The target is a DUF2007 domain-containing protein from a Flavobacteriales bacterium.

Target sequence: MNANWAIVYFSTSLHKITLVKSLLEGSEIDAIILNKQNSVYPSLNFEVNIELFVHSDNVIKAKHLIKKNQL

Starting nanobody binder, numbered sequentially along the chain: QVQLQESGGGLVQPGGSLRLSCAASGRLFNNDTMSWFRQAPGKEREFVAVALWSSGITFYADSVQGRFTVSRDDAKNTVYLQMNSLKPEDTAVYYCAIIRDLTVSRSARYWGQGTQVTVSS

All structures and outcomes described here are computed rather than measured in experiments.

## Variant 1

When S to Y at position 35 and S to N at position 107 are introduced into the binder, the predicted complex is much weaker. Originally, S35 in CDR1 grazes target S22, and S107 in CDR3 hydrogen-bonds to target K21. The variant has no reliable pose, so its contacts are unknown. Both replacements are larger and may crowd the target helix. The starting sequence remains the working design.

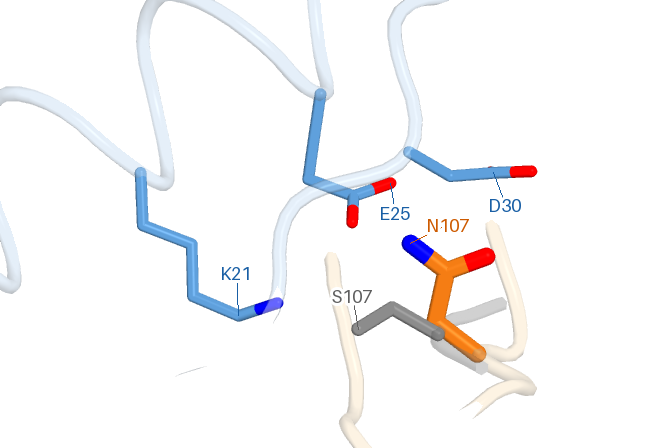
S to N at position 107, overlaid on the earlier pose by target K21, E25 and D30, with the old side chain gray, the new one orange and target residues blue. Dashes in these pictures mark polar contacts in a single prediction; the text follows the consensus of the predictions, so the two can differ.

## Variant 2

With T to V at position 33, S to T at 35, F to I at 59 and D to F at 101, predicted binding comes out far weaker than for the working design. Valine lacks the hydroxyl for T33's hydrogen bond to target S22, and phenylalanine cannot reproduce D101's salt bridge with target K21. S35 and F59 had only light contact, with target S22 and L19 respectively. No dependable pose emerges, and all four changes are dropped.

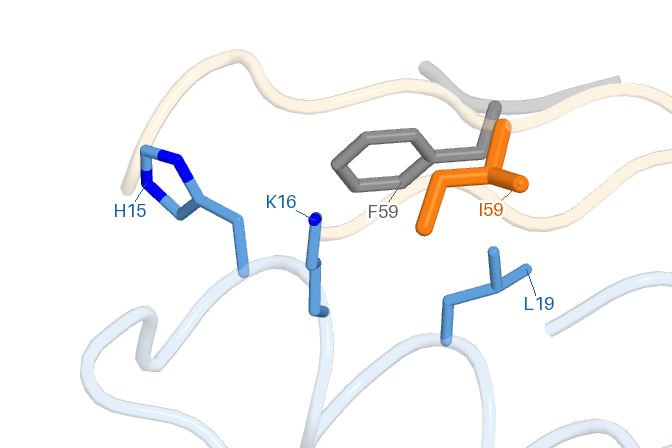
F to I at position 59, overlaid on the earlier pose by target H15, K16 and L19.

## Variant 3

For predicted binding, the combination of V to I at position 50, L to Y at 52, F to A at 59 and S to N at 107 is harmful. In the working design's CDR2, V50 rests on target L19, L52 lies against target H15 and T18, and F59 brushes L19. Extra bulk at 50 and 52 may fit this helix poorly, and the serine that bonds to target K21 is also replaced. The pose is uncertain, and the variant is set aside.

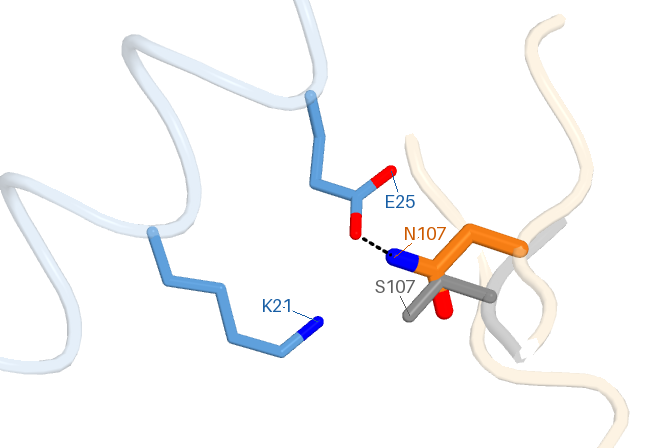
S to N at position 107, with target K21 and E25.

## Variant 4

The variant with V to P at position 104 is predicted to bind the target better, and it becomes the working design. V104 in CDR3 only skims target I32, and P104 skims I32 and I33, too small a difference to explain the gain. Proline restricts the backbone and may favor a useful shape for this version of the loop.

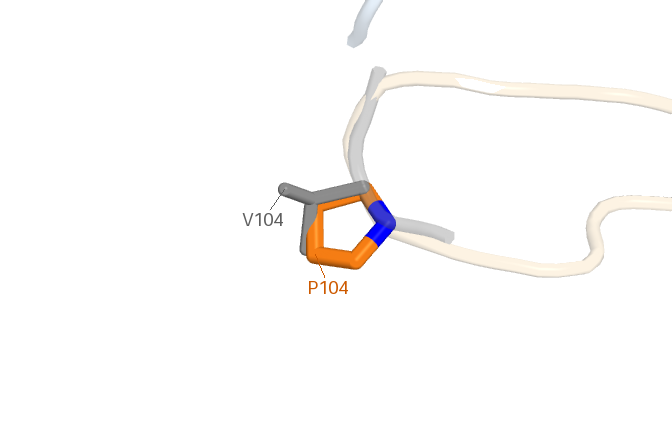
V to P at position 104, with no target residue close enough to be drawn.

## Variant 5

Changing P to D at position 104 and S to G at 105 greatly weakens the predicted interaction. The pair removes the proline near target I32 and I33, along with the serine side chain that leans on I32. A looser CDR3 is a possible cause, but the variant cannot be placed reliably on the target. It is not kept.

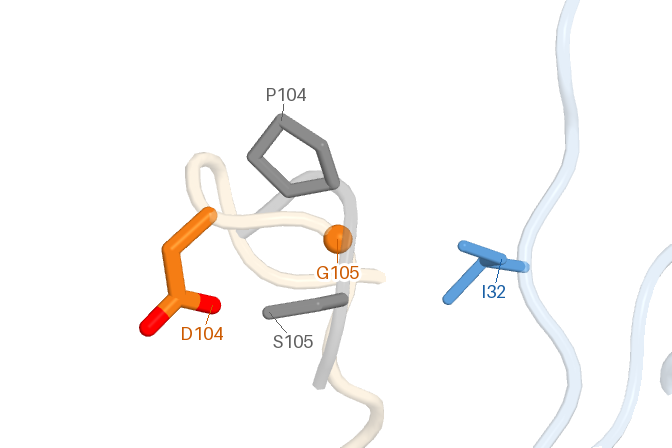
P to D at position 104 and S to G at 105, overlaid on the earlier pose by target I32.

## Variant 6

For S to G at position 105 alone, the prediction is weakened binding relative to the working design. S105 sits against target I32, whereas G105, with no side chain, only grazes target W5, D30 and I32. Binder S107 gains a hydrogen bond to target E25, but binder E46 loses its salt bridge with target K68. In this loop, the serine's packing appears useful, and S105 stays.

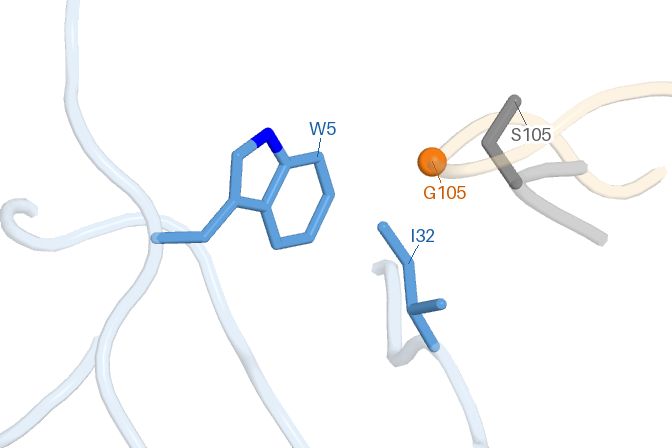
S to G at position 105, with target W5 and I32.

## Variant 7

When A to S at position 108 is introduced, the modelled complex is weaker. Neither residue at this CDR3 position keeps steady contact with the target. Elsewhere, binder D101 gains packing on target K21, and binder P104 forms a backbone hydrogen bond with target I33. These contacts do not explain the loss, and A108 is retained.

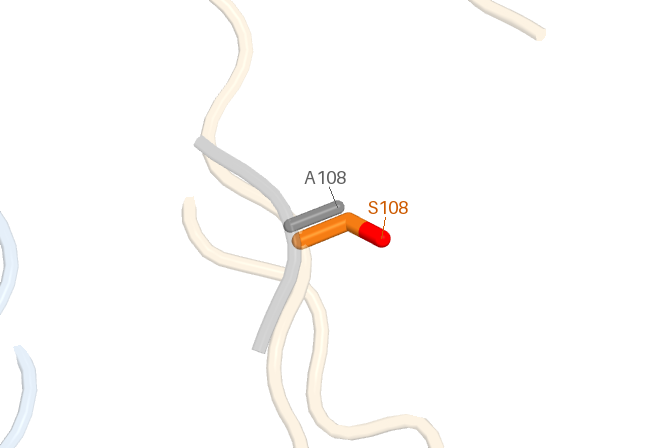
A to S at position 108, with no target residue close enough to be drawn.

## Variant 8

With I to T at position 99, D to L at 101, S to D at 105 and R to S at 109, computed binding comes out far weaker, and the variant is discarded. In the working design, I99 packs against target S22 and E25, D101 pairs with target K21, and S105 rests on target I32. R109 forms salt bridges with target E25 and D30, hydrogen-bonds to the E25 backbone, and lies along E25 and E28.

Removing a positive charge from this acidic patch and adding a negative one nearby is plausibly unfavorable. No trustworthy pose is obtained, however, and the four effects cannot be separated.

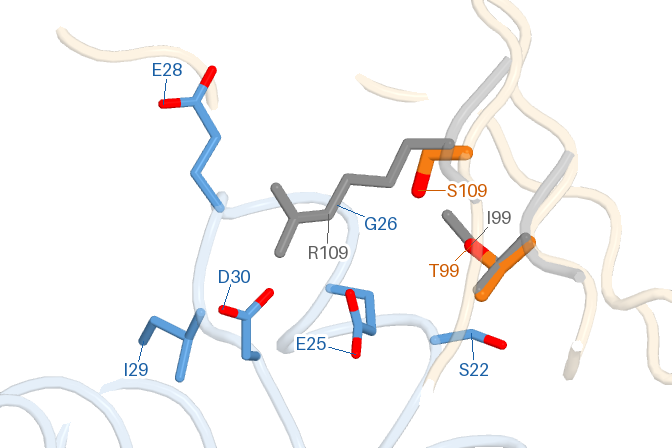
R to S at position 109 and I to T at 99, overlaid on the earlier pose by target S22, E25, G26, E28, I29 and D30.

## Variant 9

For predicted binding, F to H at position 59 together with D to T at 101 is highly beneficial, and this variant becomes the working design. F59 packs against target L19, N69 and L71. H59 keeps a ring against L71 and adds a hydrogen bond to the N69 backbone, which a phenyl ring cannot make.

T101 packs on target K21 in place of the salt bridge, so that charge pair appears dispensable. Binder P104 also gains a backbone hydrogen bond with target I33, and binder S107 now bonds to and packs against target E25. The gain cannot be assigned to either change alone.

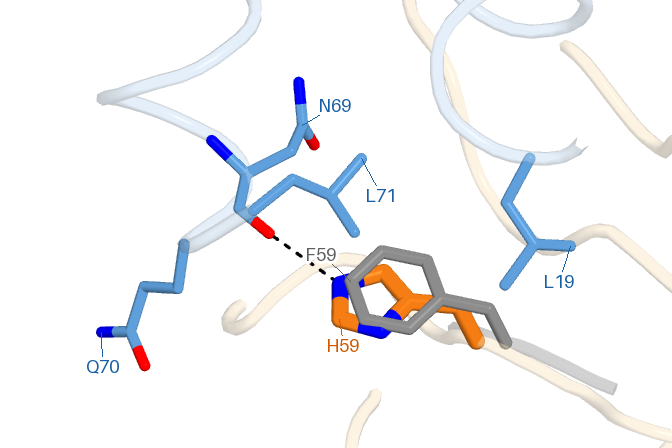
F to H at position 59, with target L19, N69, Q70 and L71.

## Variant 10

The variant with S to G at position 105, now made alongside H59 and T101, is predicted to bind much worse. As in variant 6, packing on target I32 fades to a light touch, and the salt bridge between binder E46 and target K68 disappears. Glycine seems to offer nothing in exchange in this setting, so the working design keeps S105.

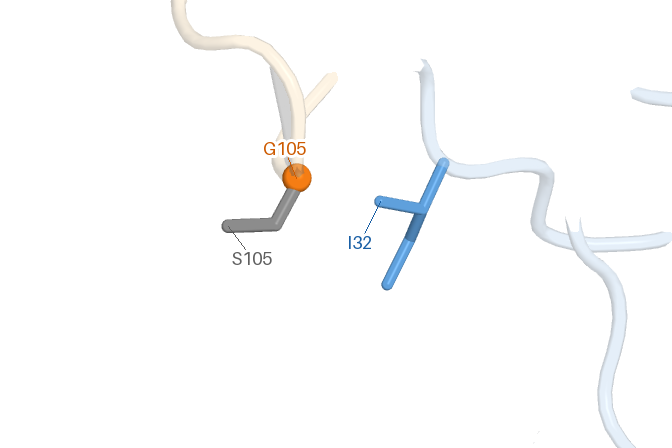
S to G at position 105, with target I32.

## Variant 11

Changing L to F at position 52 and I to T at 99 sharply weakens the predicted interaction, and neither change is kept. L52 fits against target H15 and L19, while I99 covers target S22 and E25 further along the same helix. A rigid ring may not fit where leucine does, and threonine offers less nonpolar surface than isoleucine. Without a credible pose, either could be responsible.

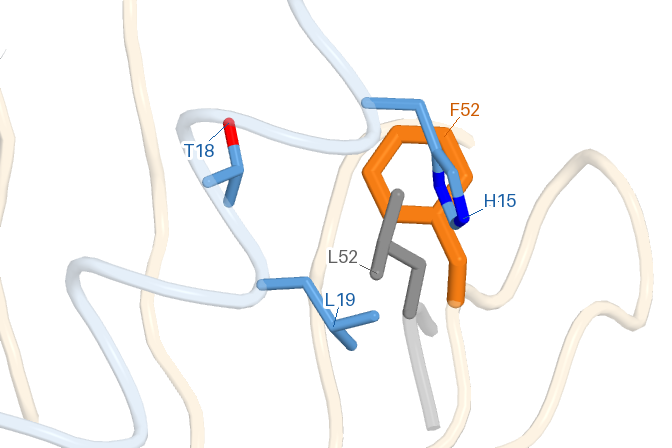
L to F at position 52, with target H15, T18 and L19.

## Variant 12

For V to Y at position 50, the prediction is greatly weakened binding. V50 contacts target L19, and the larger Y50 spreads across target T18, L19 and S22. Although binder H59 gains packing on L19, other binder residues lose theirs: T33 on S22, L52 on L19 and S107 on target E25. The tyrosine appears to win contact at its neighbors' expense, suggesting that this site suits a compact side chain. V50 stays.

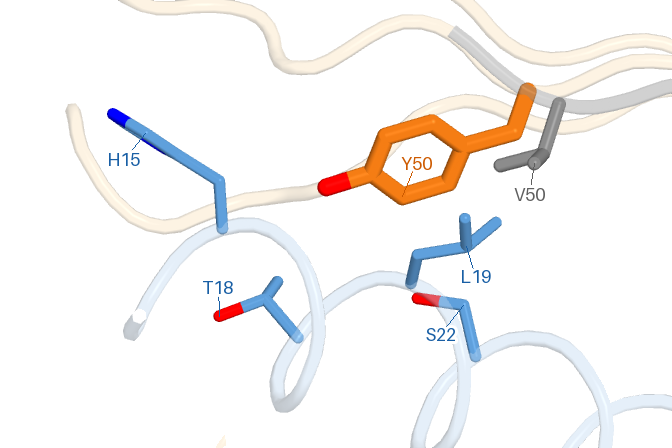
V to Y at position 50, with target H15, T18, L19 and S22.

## Variant 13

When T to S at position 33 and L to N at 52 are introduced, the predicted complex is much weaker, and the pair is dropped. S33 preserves the hydrogen bond to target S22 but loses threonine's packing there. L52 lies firmly against target H15 and L19, whereas the polar N52 only brushes H15, T18 and L19. Lost hydrophobic contact at 52 is a likely contributor, though it is not tested alone.

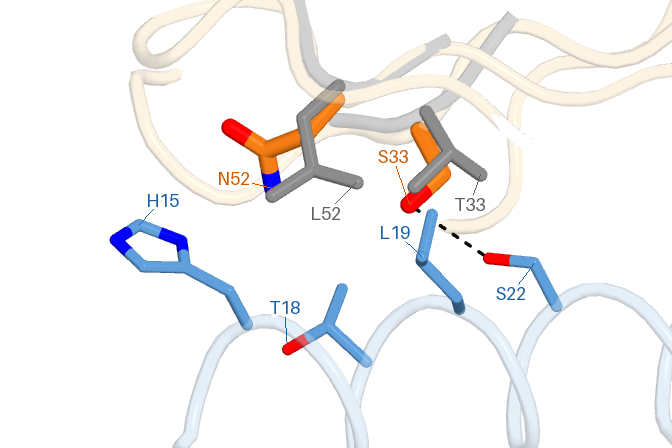
L to N at position 52 and T to S at 33, with target H15, T18, L19 and S22.

## Variant 14

With T to S at position 33, T to S at 103, P to D at 104 and S to G at 105, predicted binding comes out stronger, and this variant becomes the working design. S33 again keeps the hydrogen bond to target S22 without the packing.

In CDR3, T103 had no steady contact, whereas the S103 backbone hydrogen-bonds to target K36. D104 only grazes target I33 and K36, giving up proline's backbone bond with I33. G105 takes over that bond and adds one from its backbone to target K21, in place of serine's packing on target I32. Binder F37, S55 and H59 gain packing on target L23, H15 and L19 respectively, while binder E46 loses its salt bridge with target K68.

Glycine at 105 is unfavorable in variants 6 and 10, and also with D104 in variant 5. Here the accompanying residues may let the loop use glycine's flexibility to present its backbone to the target. No single change can be credited.

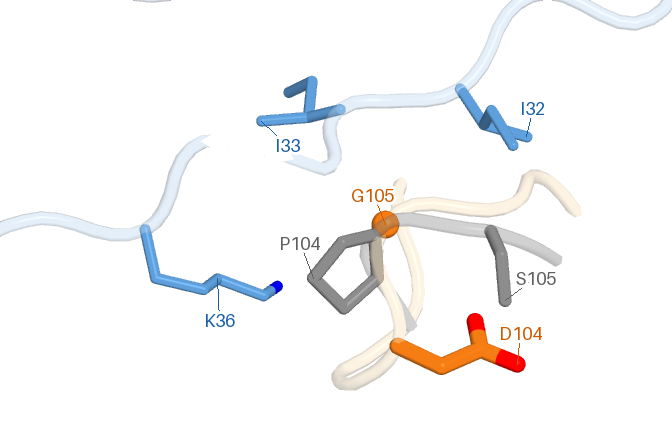
S to G at position 105 and P to D at 104, with target I32, I33 and K36.

## Variant 15

For predicted binding, D to A at position 104 makes little difference, and the working design keeps D104. The aspartate lightly touches target I33 and K36, and the alanine lightly touches I32 and I33, suggesting that the charge contributes little. Binder T101 gains a hydrogen bond to target K21 as G105 loses its own, and binder R106 no longer packs on I32.

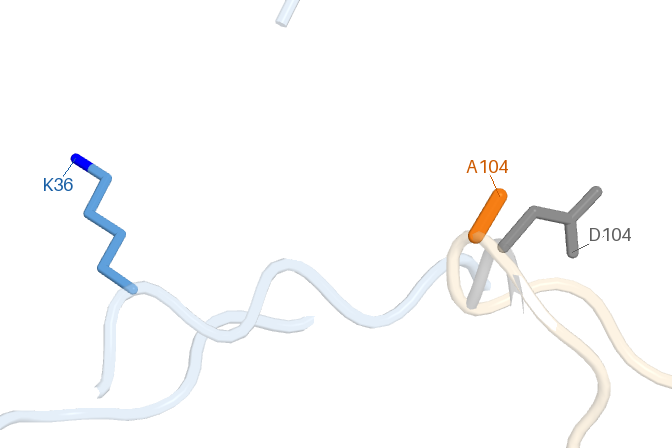
D to A at position 104, with target K36.

## Variant 16

The variant with L to H at position 52, I to R at 57, D to G at 104 and R to M at 106 is predicted to bind much worse and is not adopted. L52 packs across target H15, T18 and L19, while H52 merely skims T18 and L19. R57 keeps isoleucine's packing on H15 and adds a hydrogen bond to it. G104 grazes target I32 instead of I33 and K36, and M106 rests on I32 as arginine did.

Binder F37, S55 and H59 lose their packing on target L23, H15 and L19 respectively. Poorer seating along the helix may outweigh the new bond, although no change is isolated.

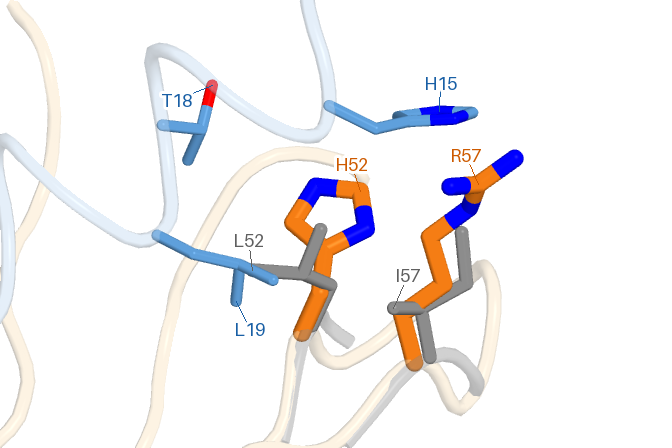
L to H at position 52 and I to R at 57, with target H15, T18 and L19.

## Variant 17

Changing S to G at position 33 and S to Q at 107 greatly weakens the predicted interaction, and both serines are retained. S33 hydrogen-bonds to target S22, and S107 bonds to target K21 and E25 while packing against E25. Glycine has no hydroxyl, and glutamine may be too long for the space beside the helix. The pose is too uncertain to distinguish these explanations.

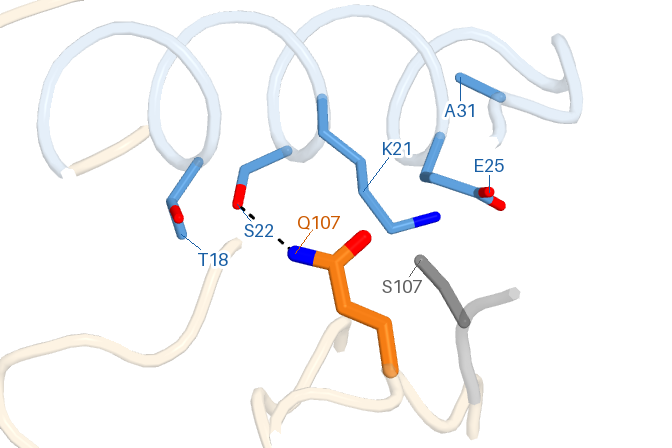
S to Q at position 107, with target T18, K21, S22, E25 and A31.

## Final design and target preferences

The best design overall is variant 14, which has a confidently modelled interface and is predicted to bind far better than the start. It carries T to S at position 33, F to H at 59, D to T at 101, T to S at 103, V to D at 104 and S to G at 105.

Final sequence: QVQLQESGGGLVQPGGSLRLSCAASGRLFNNDSMSWFRQAPGKEREFVAVALWSSGITHYADSVQGRFTVSRDDAKNTVYLQMNSLKPEDTAVYYCAIIRTLSDGRSARYWGQGTQVTVSS

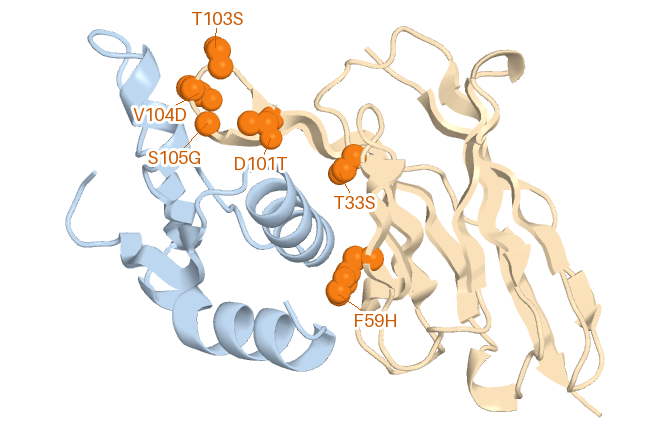
The whole final complex, with the target pale blue, the binder pale orange and side chains that differ from the start as orange spheres.

The predictions favor close nonpolar packing along the target helix from H15 to G26. Binder V50, L52 and I57 cover target H15, T18 and L19, and I99 covers S22 and E25. The framework aromatics F37, F47 and W111, never varied, lie against target L23 and G26.

Polar contacts complete the interface. The favored designs have small hydroxyl side chains at binder 33, facing target S22, and at 107, facing K21 and E25. They keep R109 at the acidic E25 and D30, and place a ring that can hydrogen-bond at 59, beside target N69 and L71. Position 101 needs no negative charge, since threonine serves against K21. In the final CDR3, backbone bonds from 103 and 105 reach target K36, I33 and K21, and position 104 accepts aspartate or alanine.

The predictions argue against tyrosine at 50, serine at 108, and glycine at 105 without its accompanying changes. Aromatic or polar replacements for L52, amides at 107, threonine at 99 and large hydrophobic residues at 101 also appear best avoided, though each is tested only alongside other changes.